# Interface swaps in an antibody Fv designed against a Bacteroidota thioredoxin

Target thioredoxin: MAEFQNILQSGKLVLVDFSAEWCGPCKMMAPVLKEVKERLGDAVTILKVDVDRNPAAARAYEVQGVPTLVLIRSGKTLWRQSGAMPAHQLMQIIQQHS

Starting Fv: VH: QVQLVQSGAEVKKPGASVKVSCKASGYTFTRYALHWVRQAPGQGLEWMGNITPYKGDTNYAEKFKNRVTMTRDTSISTAYMELSRLRSDDTAVYYCARENYYIALAYWGQGTLVTVSS VL: DIVMTQSPLSLPVTPGEPASISCRSSQNLFAEFGVDLLEWYLQKPGQSPQLLIYKASNRASGVPDRFSGSGSGTDFTLKISRVEAEDVGVYYCFQSSSYPYTFGQGTKVEIK

Numbering is sequential along each chain. Binder residues are labelled heavy or light, and unlabelled residues belong to the target. All structures and binding outcomes were computed, and none was tested experimentally.

In the starting model, the light chain lay against F4 and the target helix spanning P55 to A60. R59 on that helix met heavy E99, light S96 and light Y101, while light K55 formed a salt bridge with E62. Heavy CDR1 and CDR2 covered the loop bearing E21 and W22. Each round applied swaps to the best design so far, called the baseline.

## The F4 patch, the W22 loop and E62

In round 1, the binder took on light F33R + light K55Y, and the result was a large predicted loss of binding. Light F33 had covered the nonpolar patch of F4, A56, A57 and A60, whereas arginine lay against Y61. The new tyrosine reached the R59 backbone and still touched E62, but without a salt bridge. Either loss could have outweighed the contacts gained elsewhere.

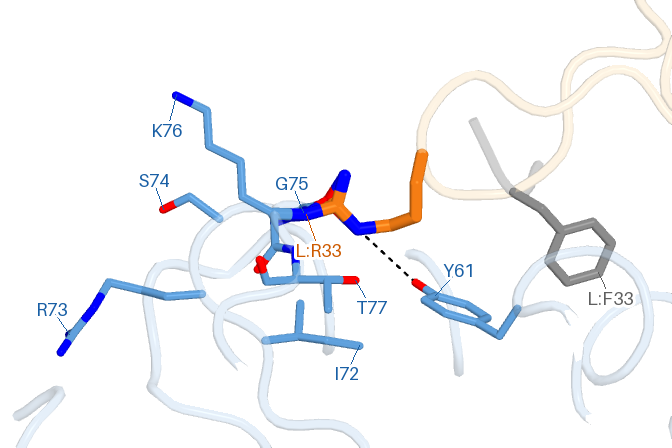
Light F33R near Y61, with the earlier binder laid onto the new pose, the old side chain in gray, the new one in orange and target residues in blue. Throughout, dashed lines are the polar contacts of just the one model drawn; some don't hold up in repeat predictions, and the text doesn't count them.

In round 2, heavy Y54T + light K55G appeared to hurt predicted binding severely. The heavy-chain tyrosine had rested on E21 and W22, but the smaller threonine touched D52 instead. Glycine left E62 without its lysine partner, and the salt bridge from heavy K55 to E21 also disappeared. Lost aromatic packing and lost charge pairing were both plausible causes.

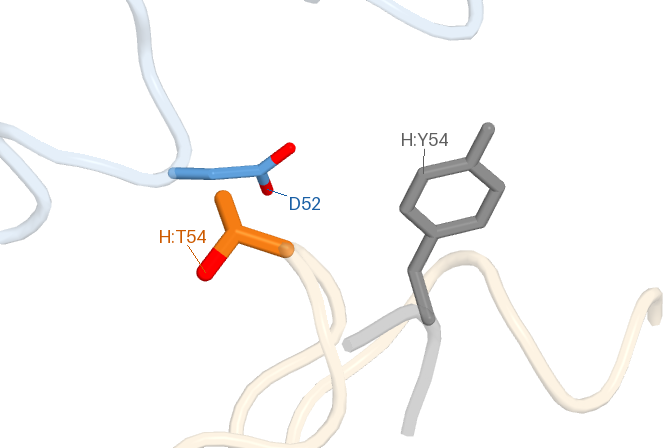
Heavy Y54T beside D52, with the earlier binder laid onto the new pose.

## Heavy CDR3 and its neighbours

When heavy T30I + heavy Y101F entered the baseline in round 3, predicted binding held roughly steady. Isoleucine turned a glancing contact with W22 into packing. Phenylalanine, which lacks the tyrosine hydroxyl, gave up the hydrogen bond to D52 and lay against V63 and Q64, also losing a backbone bond to R59. Gains and losses may have cancelled, and the starting design remained the baseline.

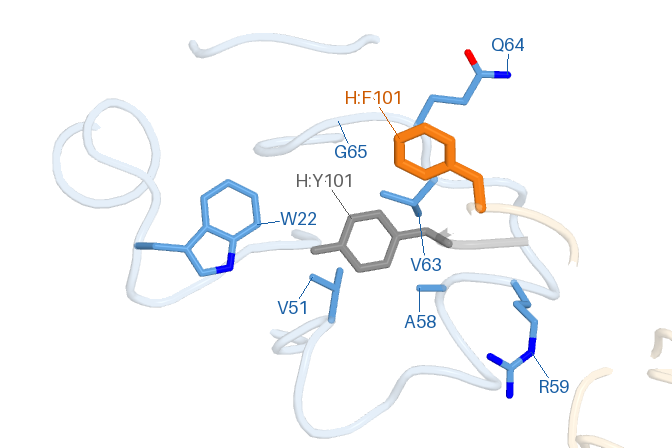
Heavy Y101F among V51, A58, R59, V63 and Q64.

Compared with the baseline, heavy D57E + heavy Y101T produced tighter predicted binding in round 4. Heavy D57 had made no stable contact, but glutamate, longer by a methylene, formed a salt bridge with R53. Threonine exchanged the tyrosine's hydrogen bonds and packing around V51, A58 and V63 for contact with E62 and Q64. The added reach may have helped, although neither swap was tested alone. Both were carried forward.

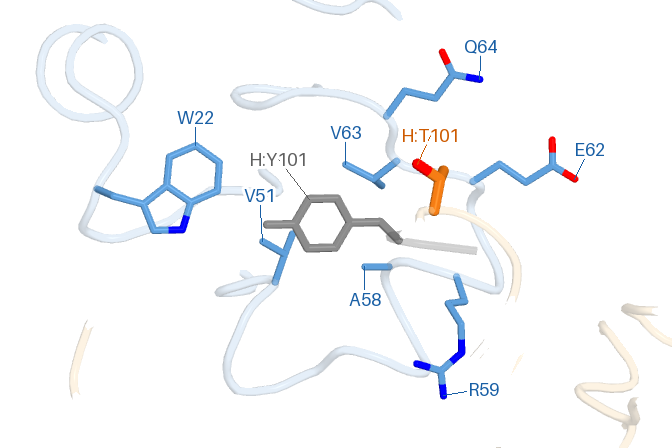
Heavy Y101T near R59, E62, V63 and Q64.

## The R59 helix and its flanks

The round 5 variant, heavy I103F + light S96N, had much lower predicted affinity than the baseline. Phenylalanine packed against A58 and R59, where isoleucine had only grazed R59, and asparagine retained the serine's hydrogen bonds to that arginine. However, heavy T101 and heavy Y102 both left E62, suggesting that extra bulk around R59 displaced the loop.

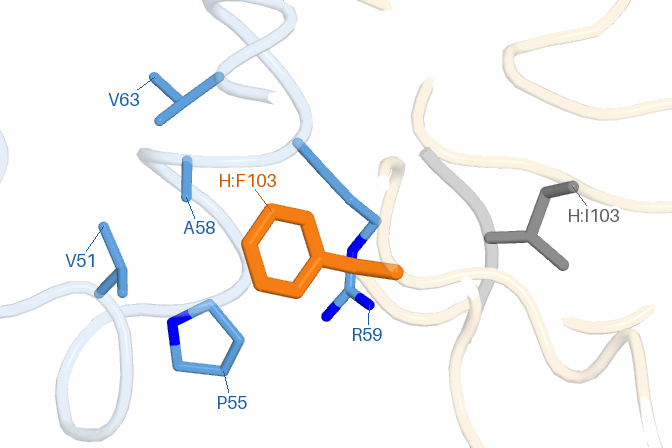
Heavy I103F near A58 and R59, with the earlier binder laid onto the new pose.

Following light K55G + light S96P in round 6, the Fv was expected to bind far less tightly. It adopted a different pose, without the lysine's salt bridge to E62 or the serine's hydrogen bonds to R59. Neither glycine nor proline has a polar side chain to replace them, and proline may also have distorted its loop.

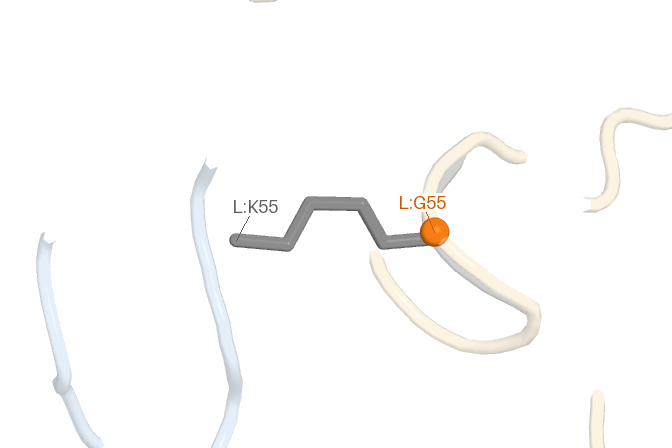
Light K55G, with the earlier binder laid onto the new pose and no target residue close enough to draw.

Adopting light E32R + light V35L in round 7 resulted in a predicted loss of binding. Arginine, like the glutamate before it, bonded to Q5 through its backbone, and leucine lay on A60 as valine had. Light K55 even gained bonds to the helix backbone, so the contacts did not explain the decline.

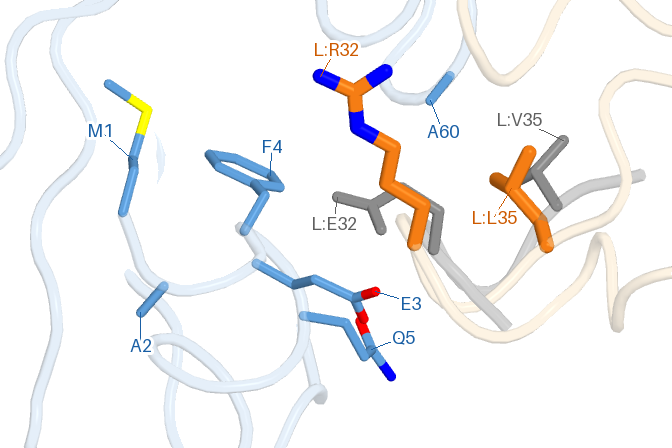
Light E32R + light V35L near M1, F4, Q5 and A60.

In round 8, heavy T101N + heavy I103N seemed to damage predicted binding badly. Threonine had touched E62 and Q64, and isoleucine had brushed R59. The variant could not be placed reliably, leaving its contacts unknown. Replacing branched side chains with polar amides may have unsettled heavy CDR3.

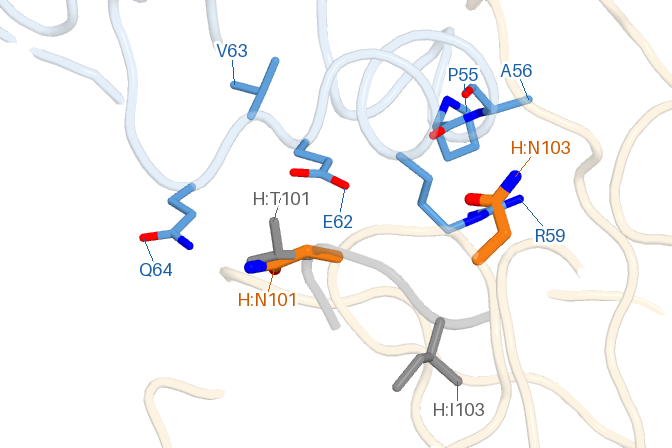
Heavy T101N + heavy I103N laid onto the earlier pose, near R59, E62 and Q64.

When heavy Y102D + light K55L was introduced in round 9, predicted binding declined sharply. The tyrosine had packed against E62 and bonded to Q64, while the lysine had paired with E62. No trustworthy pose emerged, but removing a positive charge and adding a negative one beside a target glutamate was probably unfavourable.

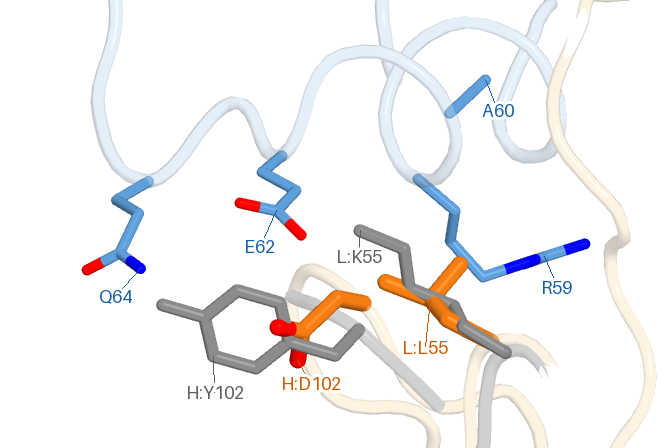
Heavy Y102D + light K55L near R59, A60, E62 and Q64.

Relative to the baseline, heavy Y54I + light L37W gave far looser predicted binding in round 10. The placement was again too uncertain to interpret. Isoleucine removed the ring that had covered E21 and W22, and tryptophan may have been too large for the leucine's position against A56 and R59.

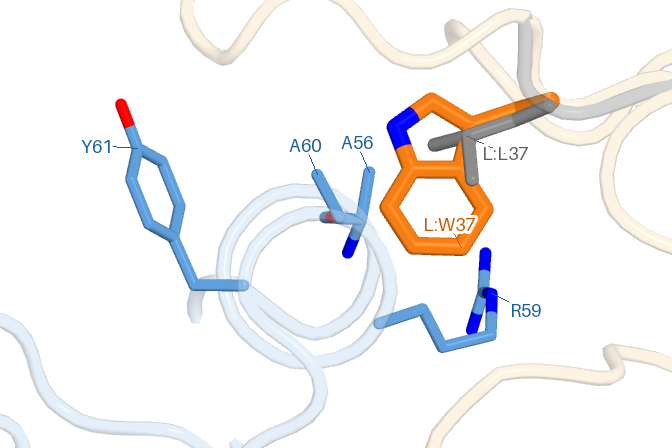
Light L37W laid onto the earlier pose, near A56, R59 and A60.

For heavy R31K + light K55R, the round 11 variant, computed affinity fell below the baseline. Both swaps conserved charge. Heavy K31 still lay on W22, and light R55 kept the salt bridge to E62. Heavy T101 lost E62 while heavy Y102 gained packing on Q64, shifts that offered no clear explanation.

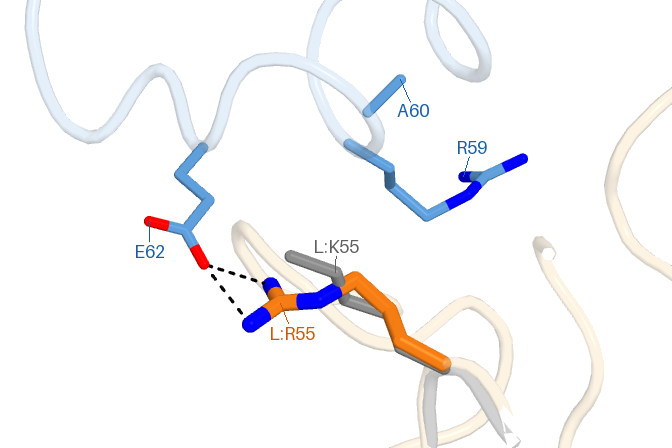
Light K55R beside R59, A60 and E62.

## The D52–R53 loop and the adjoining helix

Following heavy T52I + light S96D in round 12, the Fv was predicted to bind more tightly. Isoleucine packed against D52 as threonine had. Aspartate kept the backbone hydrogen bond to R59 and replaced the serine's side-chain bond with a salt bridge. A compact acid plausibly suited this arginine, although the isoleucine may also have contributed. Both swaps joined the baseline.

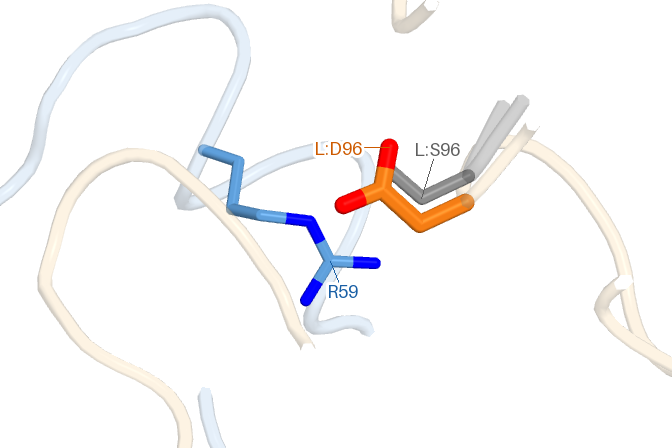
Light S96D beside R59.

In round 13, the binder took on heavy A33L + heavy K55S, and the result was a predicted improvement in binding. Leucine reached D52 and P55, where alanine had made no lasting contact. Serine gave up the lysine's salt bridge with E21 but also removed a positive charge near R53. Better filling, reduced repulsion or both may have outweighed that loss, and this variant became the baseline.

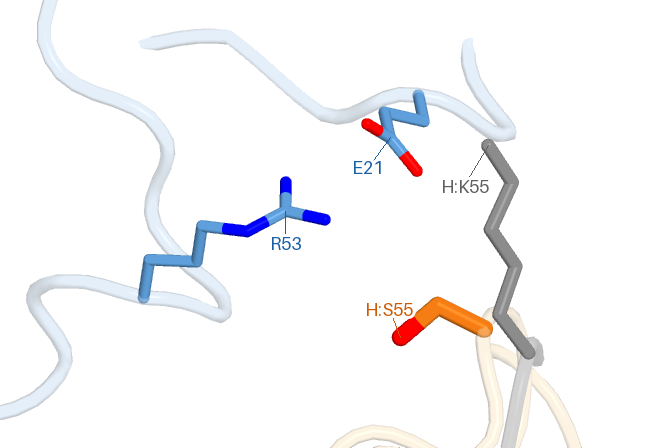
Heavy K55S near E21 and R53.

In round 14, light A31W + light L37I appeared to weaken predicted binding. Alanine had bonded to Q5 through its backbone, whereas tryptophan spread over the target's N-terminus, A56, A57, A60 and Y61. Isoleucine touched R59 and A60 rather than A56. Meanwhile, light F33 lost F4, and heavy T101 and heavy Y102 lost E62, so the new packing seemed to come at the expense of existing contacts.

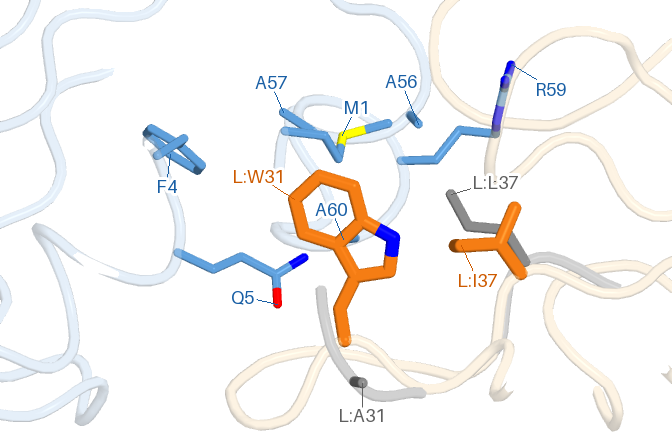
Light A31W + light L37I near F4, Q5, A56, R59 and A60, with the earlier binder laid onto the new pose.

When heavy L33R + heavy I52Y was introduced in round 15, modelled binding dropped steeply. Arginine traded the leucine's packing on D52 and P55 for a hydrogen bond to the D52 backbone. Tyrosine bonded to W22 and D52 but lost the isoleucine's contact with R53. The new bonds may not have repaid the cost of accommodating larger, more polar groups.

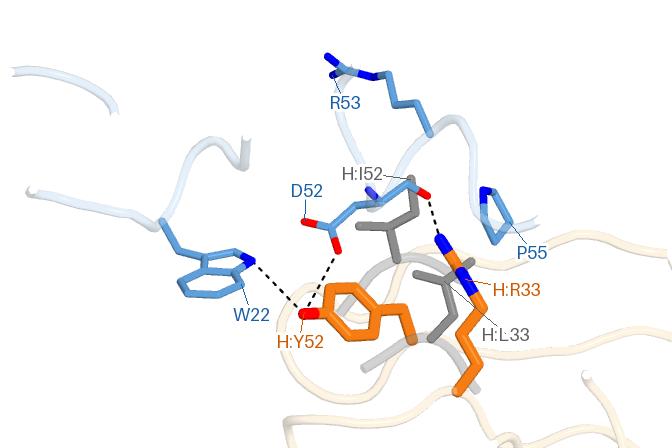
Heavy L33R + heavy I52Y near W22, D52, R53 and P55.

Set against the baseline, heavy S55D + light L37E produced looser predicted binding in round 16. Where serine had only skimmed E21 and R53, aspartate paired with R53 but sat near the like charge of E21. Glutamate kept the leucine's contact with A56 and added a salt bridge to R59. Repulsion from E21, or the cost of stripping water from an acid, may have exceeded these gains.

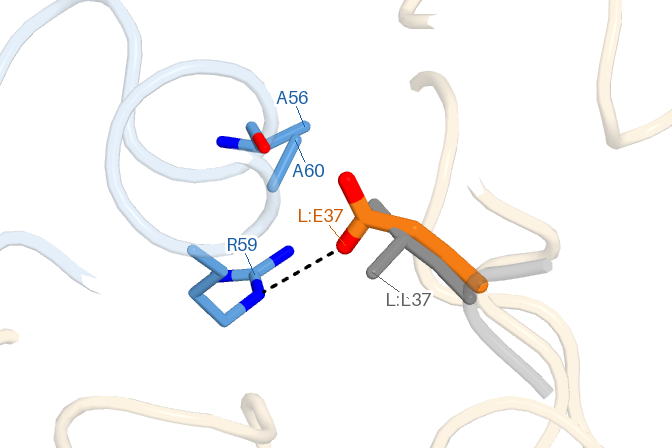
Light L37E beside A56, R59 and A60.

## The complete interface

The best design came from round 13 and carried heavy A33L + heavy T52I + heavy K55S + heavy D57E + heavy Y101T + light S96D. It was predicted to bind far better than the starting Fv, with a confidently modelled interface.

Final Fv: VH: QVQLVQSGAEVKKPGASVKVSCKASGYTFTRYLLHWVRQAPGQGLEWMGNIIPYSGETNYAEKFKNRVTMTRDTSISTAYMELSRLRSDDTAVYYCARENTYIALAYWGQGTLVTVSS VL: DIVMTQSPLSLPVTPGEPASISCRSSQNLFAEFGVDLLEWYLQKPGQSPQLLIYKASNRASGVPDRFSGSGSGTDFTLKISRVEAEDVGVYYCFQDSSYPYTFGQGTKVEIK

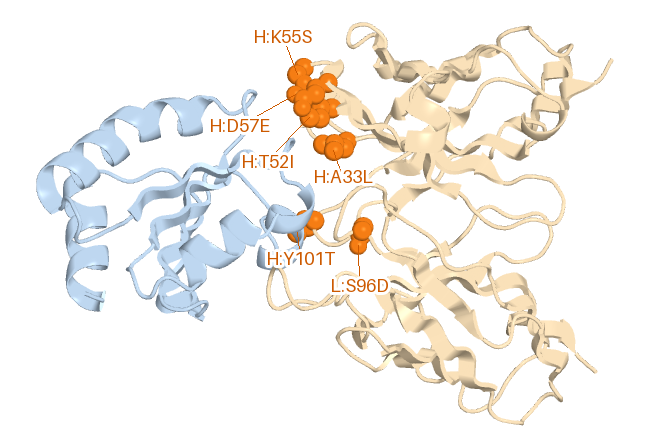
The final complex, with the target in pale blue, the binder in pale orange and side chains that differ from the start as orange spheres.

The predictions favoured complementary charges at specific sites: light D96 against R59, heavy E57 against R53 and light K55 against E62. Every variant that replaced this lysine fared worse, even with arginine. They also favoured aliphatic side chains at heavy 33 and heavy 52 beside D52, a small neutral residue at heavy 55 near the oppositely charged E21 and R53, and threonine at heavy 101. Aromatic rings remained at light 33 on the F4 patch, heavy 54 on W22 and heavy 102 on E62, with leucine at light 37 on A56. Because swaps came in pairs, each preference was an inference.

The predictions disfavoured losing those rings, adding bulk around R59 or large polar groups beside D52, and placing acids at heavy 55 or heavy 102, next to target glutamates. Additional contacts alone were a poor guide, and the favoured designs added moderately sized, complementary side chains while preserving the hold on F4, W22, R59 and E62.